# A nanobody against a helical, greasy-and-acidic face of a nucleotidyltransferase domain

The target is a nucleotidyltransferase domain-containing protein from Spirochaetota, and the binder is a nanobody (VHH). All structures here are computed, and every effect is read from how a structure prediction model scored the interface, not from a measurement.

Target sequence: MKLPKQTLIQLKALLWQDERIAAAYLLGSAASGRMRPDSDIDVAILPVQGLSFTSLDRAELAGRLSYELGRSVDMGLLSSANLVYSRQVLEKGARLFMKNPLYVQLMETTLLSMYLWFNEERKELLHAYRNR

The site lies mostly on target helices and poses a mixed problem. Leu106, Met107, Met114, Trp117, Phe118, Leu125 and Tyr129 offer a greasy, partly aromatic surface that rewards well-fitted nonpolar side chains. Among them sit small polar residues (Thr109, Thr110, Ser113), and close by are two acids, Glu120 and Glu121, with Arg122. A binder must cover the grease without placing unsuitable charge on it.

Starting binder sequence: QVQLQESGGGLVQAGGSLRLSCAASGSVYILPIMTWYRQAPGKQREWVATMFALPFAFYASSVEGRFTLSRDNAKNTVYLQMNSLKPEDTAVYYCNLRKGGEQYWGQGTQVTVSS

In silico complex, binder last:
């Protein structure tokens, strides 16, 4: 099943309104159109440049989205601290929007380049960066 | 074709500072991966630090806190500021550029730290 169109529009609008977010991405079964009626909505965000988006900030936003959408929302973060996750988002996810195209595209390219470099040169460290 | 030129090496006393430069010329993309390596006599070449297009920089544990990468995009140049130098930092320092599937190397610059 696909994510309902009205739910997608509302999700985009709620994320767009948050000034802390530079880009948002849809993941998992929602992105592939293979949702069950009780599936979670998996979302990833890229914060604006220079902003620290804490785990509390993510939990509060995810909770508000879940309430407004009537369906559980899980939220992840693109960051240089988790290159494996960031690569998965950029490779398999669907970008919902980007507010600052120059910054977002440069950051996406940078995260992928970092993944590739660590994968070739320092593969053992990719797992260590997951815990940051 | 890309050419790399290192400069800034020399002789310095322990505790001193040097700044290495790696200037790139030729067909250079705005988003290259620039890496410093070093090789001391009788040792294997050692990764020192890497800078990506955004000012993300990563350092070997042996130099973290003492060495700092920076870049001047107008000059296509990456700098390695080396502070609190130790005799163990004595080596030939090499600049490396990754561009697509190719690597480019400079000829190296000697850094010698005396006690």
């Amino acid at each position: 099943m696909k994510l309902p169109k009205q739910t997608l529009i509302q999700l985009k609008a709620l994320l767009w309104q948050d000034e802390r977010i530079a880009a948002a991405y849809l993941l998992g079964s929602a992105a592939s159109g293979r949702m069950r009626p009780d599936s979670d909505i998996d979302v990833a965000i890229l914060p604006v440049q220079g902003l620290s988006f804490t785990s509390l900030d993510r939990a509060e936003l995810a909770g508000r989205l879940s309430y407004e959408l009537g369906r559980s929302v899980d939220m992840g973060l693109l960051s240089s601290a988790n290159l494996v996750y960031s690569r998965q988002v950029l490779e398999k996810g669907a970008r919902l929007f980007m507010k600052n195209p120059l910054y977002v595209q440069l950051m996406e390219t940078t995260l992928l380049s970092m993944y590739l470099w660590f994968n070739e040169e320092r593969k053992e460290l990719l797992h260590a960066y997951r815990n940051r | 074709q890309v050419q790399l030129q290192e400069s800034g090496g020399g002789l310095v006393q322990a505790g001193g500072s040097l700044r290495l430069s790696c200037a790139a010329s030729g067909s250079v993309y705005i988003l290259p991966i620039m890496t410093w390596y070093r090789q001391a006599p009788g040792k294997q070449r050692e990764w020192v630090a890497t800078m990506f297009a955004l000012p993300f920089a990563f350092y070997a544990s042996s130099v973290e806190g003492r060495f700092t990468l920076s870049r001047d995009n107008a000059k296509n140049t990456v700098y390695l500021q080396m502070n609190s130098l130790k005799p163990e930092d004595t080596a030939v320092y090499y600049c490396n550029l990754r561009k697509g599937g190719e690597q480019y190397w400079g000829q190296g610059t000697q850094v010698t730290v005396s006690s």

The starting design was not placed on the target with confidence, so the contacts of its side chains could not be read. It was the first running best.

## 1. E102V

This mutation, in CDR3 of the binder, replaced an acidic side chain with a small, branched, nonpolar one. What Glu102 touched, if anything, was unknown.

The design ranked about level with the running best, which stayed in place. Val102 had no reliable placement either, so the contacts offer no explanation. The prediction was simply indifferent to losing this negative charge.

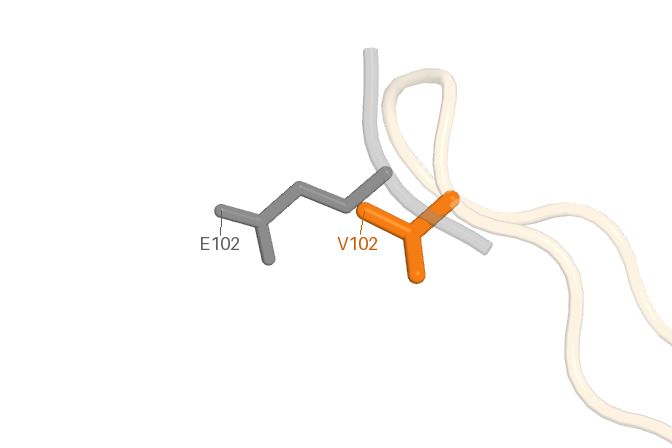
E102V in close-up, with the old side chain in gray and the new one in orange; no target residue is close enough to be drawn in blue. Here and below, any dashes link polar atoms that lie close in one sampled model; the discussion ignores those that don't recur across predictions.

## 2. F56E

Phe56 sits in CDR2, the binder loop richest in aromatic residues. The mutation exchanged its ring for a carboxylate; the contacts of the original were unresolved.

In silico, the design underperformed the running best and was not carried forward. The new pose was also uncertain. A likely reason is that a charged side chain suits a greasy surface poorly.

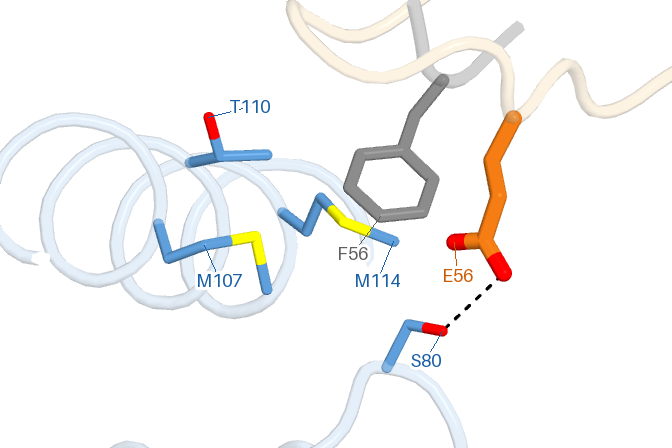
F56E in close-up, with target residues Ser80, Met107, Thr110 and Met114.

## 3. T50F + F56I

Both mutations fell in CDR2. One put a ring at position 50 in place of a small polar side chain, while the other took the ring away from position 56 and left a branched aliphatic. Neither original residue had a dependable contact to compare.

Predicted affinity fell, and the running best was unchanged. No trustworthy contacts emerged. Losing the ring at 56 may have hurt, although the pair cannot show which mutation was responsible.

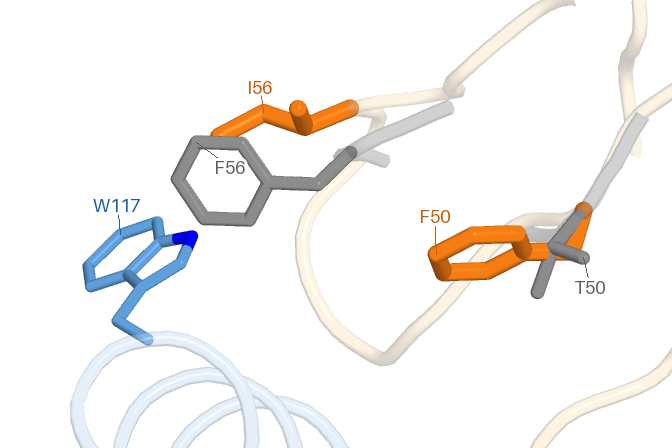
T50F and F56I in close-up, the old binder laid onto the new pose, with target residue Trp117.

## 4. T35L + F52I

Thr35, at the end of CDR1, became a larger nonpolar leucine, and Phe52 in CDR2 became isoleucine. The contacts of both starting residues remained undefined.

The design ranked worse and was set aside. Its pose was no clearer than before. Isoleucine keeps the greasy character of Phe52 but not its flat aromatic face, which may matter beside a target rich in aromatics; the share due to T35L is unknown.

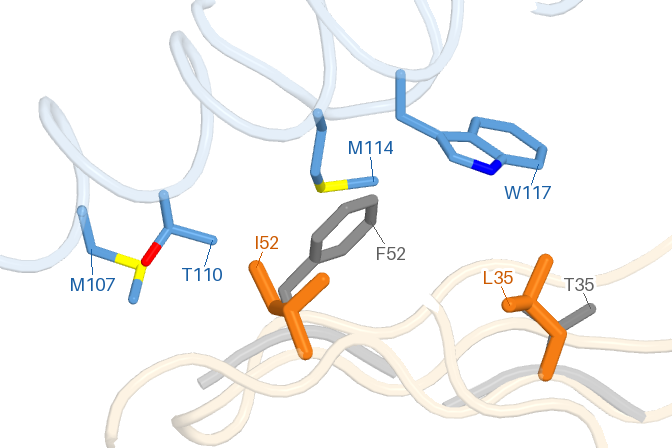
T35L and F52I in close-up, the old binder laid onto the new pose, with target residues Met107, Thr110, Met114 and Trp117.

## 5. F58A + R98K

Phe58, at the far end of CDR2, was cut back to alanine, while Arg98 in CDR3 became lysine, which keeps the positive charge. Neither had a readable partner on the target beforehand.

Against the running best, this design came out worse in the ranking, so the starting residues were kept. The contacts stayed unresolved. The large loss of nonpolar surface at 58 is a plausible cause, but the lysine could have contributed.

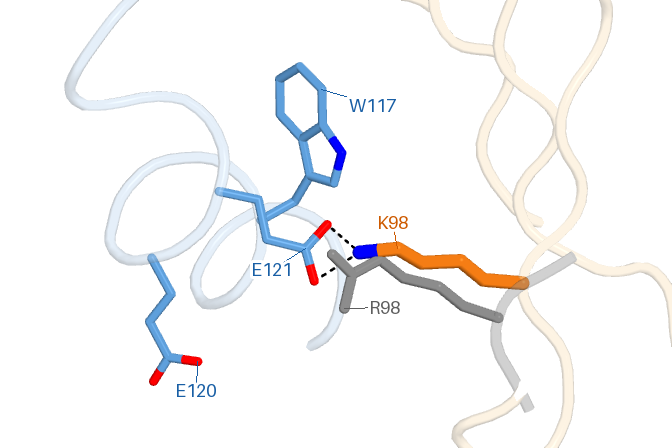
R98K in close-up, with target residues Trp117, Glu120 and Glu121.

## 6. R98Y

Here Arg98 was changed alone, to tyrosine: a positive charge gave way to a neutral aromatic ring. The arginine's own contacts were still uncertain.

Predicted affinity dropped, and the running best held. Tyr98 gained no dependable contact. With Glu120 and Glu121 on this face of the target, giving up a positive charge is a reasonable suspect.

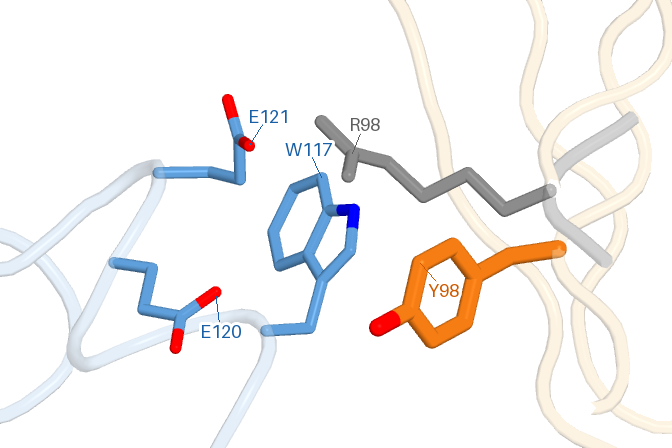
R98Y in close-up, with target residues Trp117, Glu120 and Glu121.

## 7. F52M + A53L

Two neighbors in CDR2 changed together: Phe52 to the flexible, nonaromatic methionine, and Ala53 to the bulkier leucine. What either had touched could not be said.

The pair ranked below the running best and was dropped. No confident placement followed. Loss of the ring at 52 is again a possible explanation, with the effect of the larger residue at 53 left unseparated.

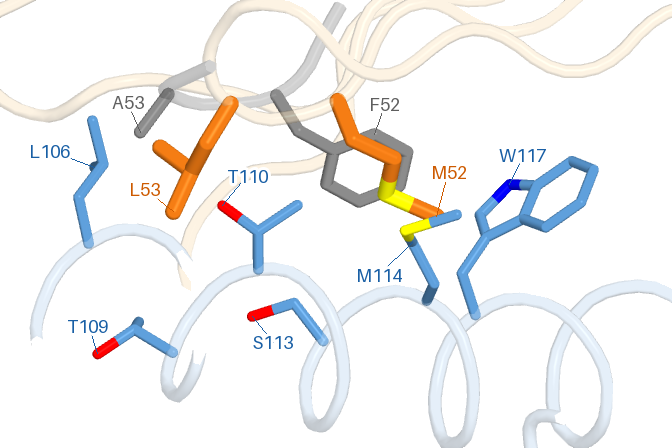
F52M and A53L in close-up, with target residues Leu106, Thr109, Thr110, Ser113, Met114 and Trp117.

## 8. T35I + A53I

This design placed isoleucine at both Thr35 in CDR1 and Ala53 in CDR2, adding nonpolar bulk at each. The original contacts were undetermined.

It performed about as well in silico as the running best, which was retained. With the new residues also poorly placed, the contacts cannot say whether both mutations were neutral or whether two opposing effects cancelled.

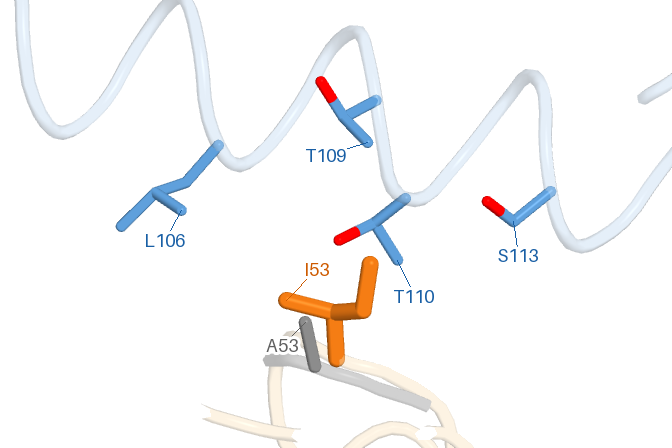
A53I in close-up, with target residues Leu106, Thr109, Thr110 and Ser113.

## 9. L31V

Leu31 in CDR1 was shortened to valine, a small change between two nonpolar side chains. The leucine's partners were not known at this stage.

Even so, the design ranked worse and was left behind. Val31 had no reliable contact. The shorter side chain may reach less of the target's nonpolar surface.

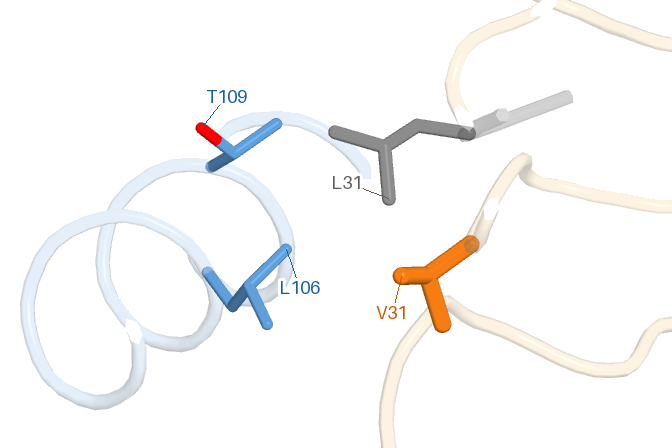
L31V in close-up, with target residues Leu106 and Thr109.

## 10. F52K

Position 52 in CDR2 changed once more, this time from phenylalanine to a long, positively charged lysine. The ring's contacts were still unresolved.

The design underperformed the running best in silico and was not kept. No confident pose appeared. Lysine, like isoleucine and methionine here, lacks an aromatic ring, and it also brings a charge that greasy surroundings would not favor.

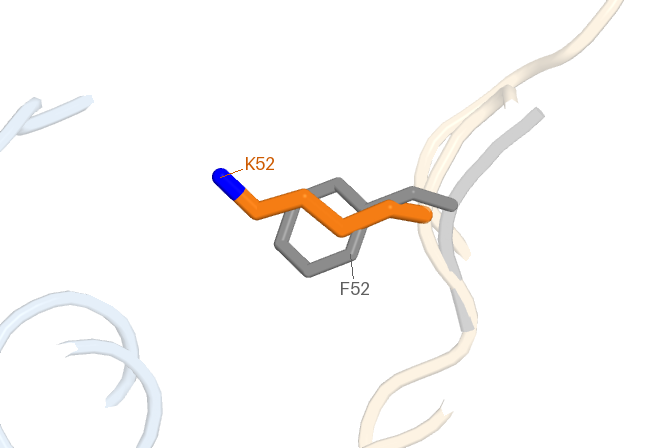
F52K in close-up, the old binder laid onto the new pose; no target residue is close enough to be drawn.

## 11. P32D + E102V

Pro32 in CDR1, a rigid nonpolar residue, became a charged aspartate, and the E102V mutation was made alongside it. Neither original residue had a known contact.

This design ranked better and became the running best, carrying both mutations forward. Neither Asp32 nor Val102 makes a steady contact with the target, so direct contacts do not explain the gain. Since E102V alone was neutral, the gain appears to need P32D, perhaps together with Val102; P32D was never tested alone.

The binder's other contacts could now be read, and they frame what follows.

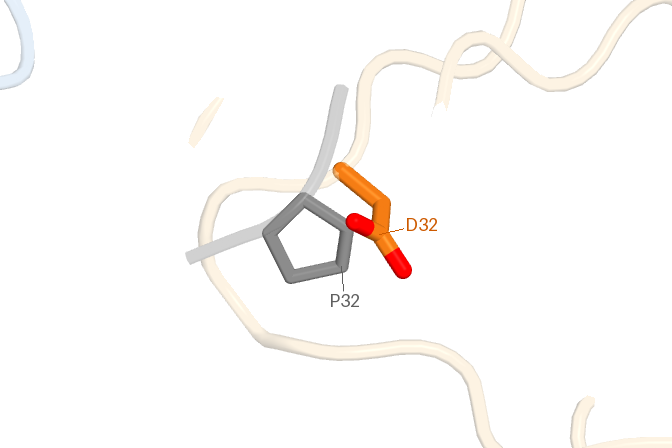
P32D in close-up; no target residue is close enough to be drawn.

## 12. V28T + F56L

In the running best, Val28 in CDR1 had no steady target contact, whereas Phe56 in CDR2 lay against the target's Ser80, Met107, Thr110 and Met114. The mutations made the first residue more polar and replaced the second's ring with a leucine.

Predicted affinity fell, and the running best stood. The confident pose was lost, taking the readable contacts with it. Leucine is greasy but not aromatic, so it may fill this patch less well; V28T remains a possible contributor.

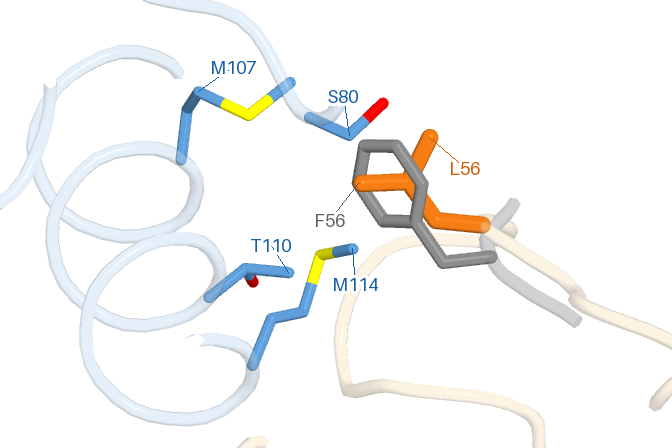
F56L in close-up, with target residues Ser80, Met107, Thr110 and Met114.

## 13. F56L

The same leucine was then tried alone, again replacing the Phe56 ring that covered Ser80, Met107, Thr110 and Met114.

It too ranked worse than the running best and was rejected. Leu56 had no confident placement. This isolates the effect: F56L is harmful in the prediction without any help from V28T. Size and aromaticity at 56 both seem to count.

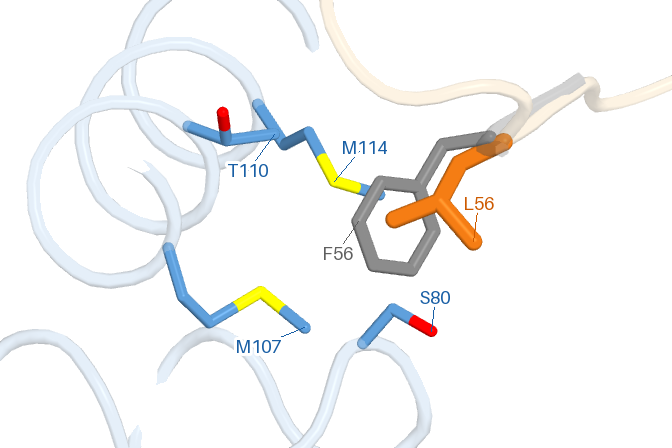
F56L as a single mutation in close-up, with target residues Ser80, Met107, Thr110 and Met114.

## 14. F52M

Phe52 in CDR2 was packed against Met114, Trp117 and Phe118 of the target. Methionine, tried alone here, kept a nonpolar side chain of fair length but removed the ring.

The design ranked far worse, and the running best was untouched. The contacts could no longer be placed reliably. An aromatic side chain probably suits the Trp117 and Phe118 neighborhood better than a flexible thioether.

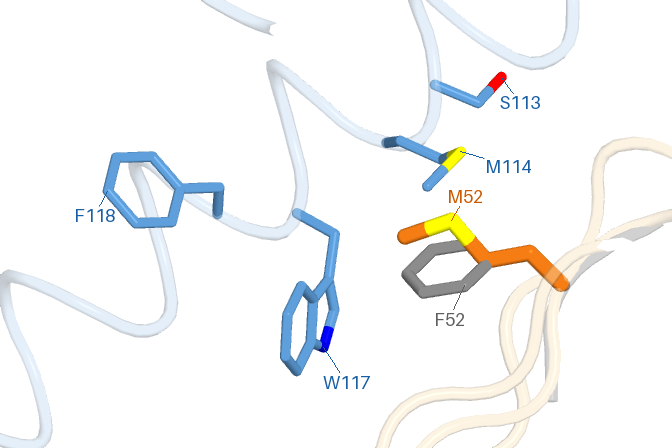
F52M in close-up, with target residues Ser113, Met114, Trp117 and Phe118.

## 15. A57V

Ala57 lies in CDR2 between Phe56 and Phe58, and it had no steady contact with the target. The mutation added a little branched, nonpolar bulk.

The design far outperformed its predecessor in silico and became the new running best. Val57 still does not steadily touch the target; the recorded change is at the binder's Leu54, which now packed against Thr110. The bulkier valine may favor a loop shape that presents its neighbors well, but that is only an inference.

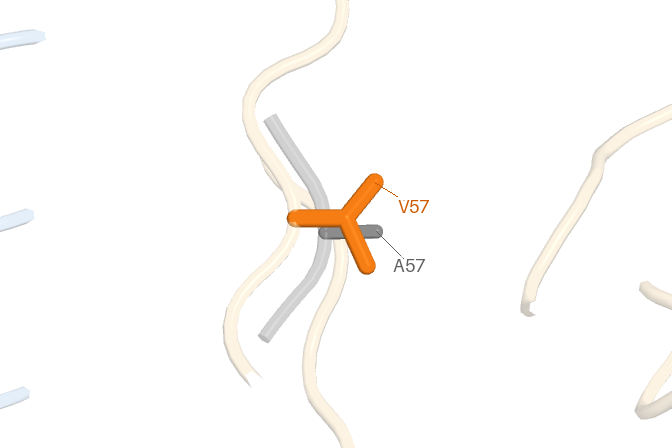
A57V in close-up; no target residue is close enough to be drawn.

## 16. L31F + F58M

Leu31 in CDR1 rested on Leu106 and Thr109 of the target, and Phe58 in CDR2 on Met114. The first was enlarged to an aromatic residue, and the second lost its ring to methionine.

Predicted affinity fell sharply, so neither mutation was retained. Both new side chains lacked a confident placement. A poorer fit at either contact could be involved, and the pair does not divide the blame.

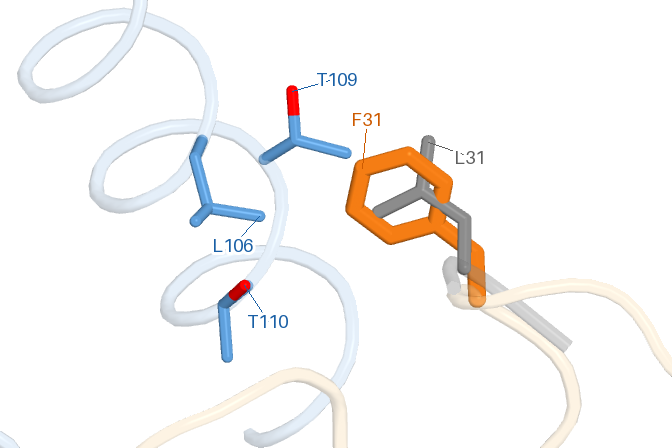
L31F in close-up, with target residues Leu106, Thr109 and Thr110.

## 17. P55N

Pro55, in the middle of CDR2, had no steady target contact. Asparagine replaced its rigid ring with a polar, less constrained residue.

The design ranked better than the running best and took its place. Asn55 does not steadily touch the target either, and Leu54 lost its packing on Thr110. The contacts therefore do not account for the gain; a change in loop flexibility is one possibility.

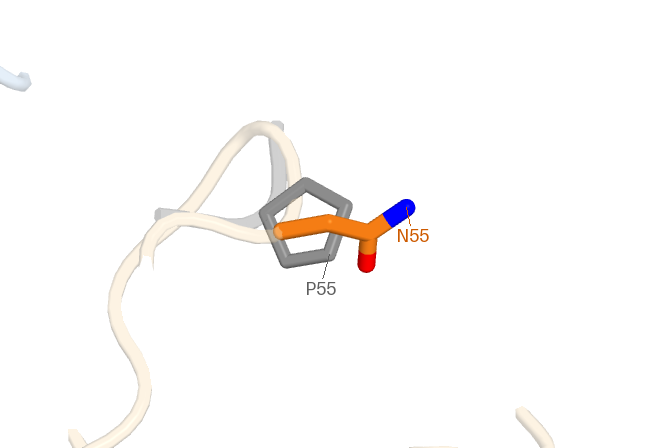
P55N in close-up; no target residue is close enough to be drawn.

## The overall best design

The last running best is the overall best. It carries P32D, E102V, A57V and P55N, and it ranked far better than the starting design, with a moderately confident predicted interface.

Final binder sequence: QVQLQESGGGLVQAGGSLRLSCAASGSVYILDIMTWYRQAPGKQREWVATMFALNFVFYASSVEGRFTLSRDNAKNTVYLQMNSLKPEDTAVYYCNLRKGGVQYWGQGTQVTVSS

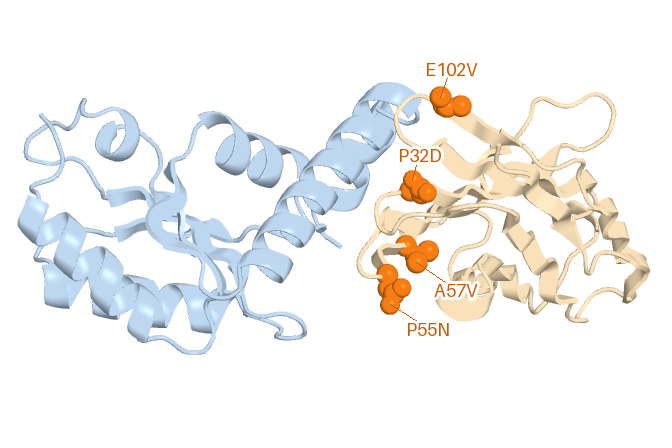
The whole final complex, with the target in pale blue, the binder in pale orange, and the side chains that differ from the start as orange spheres.

## What this target wants from a binder

The predictions favor a nonpolar CDR2 with aromatic residues at its key contacts. Phe52 packs on Met114, Trp117 and Phe118 of the target, and Phe56 on Ser80, Met107, Thr110 and Met114. Keep both rings: every replacement tried at either position ranked worse, whether aliphatic or charged, and M52 and L56 did so as single mutations. Phe58, against Met114, Phe118 and Tyr129, probably belongs with them, though its replacements were only tested in pairs.

In CDR1, leucine looks well sized at 31, where it meets Leu106 and Thr109. Valine alone ranked worse; phenylalanine failed only in company with F58M. Ile30 on Leu106 and Ile33 on Trp117 extend the nonpolar contact, as does the framework's Trp47 on Trp117, Arg122 and Leu125, but none of these was varied.

In CDR3, keep Arg98, which forms a predicted salt bridge with Glu120 and Glu121. Tyrosine ranked worse there; lysine remains unresolved, having been tested only alongside F58A.

Finally, residues that do not touch the target still deserve attention. A57V and P55N each helped on their own, and P32D helped alongside E102V. How they do so is uncertain, so the safest course is to keep them while preserving the greasy contacts and the arginine. Avoid charge at 52 and 56, and do not assume that one nonpolar side chain can stand in for another.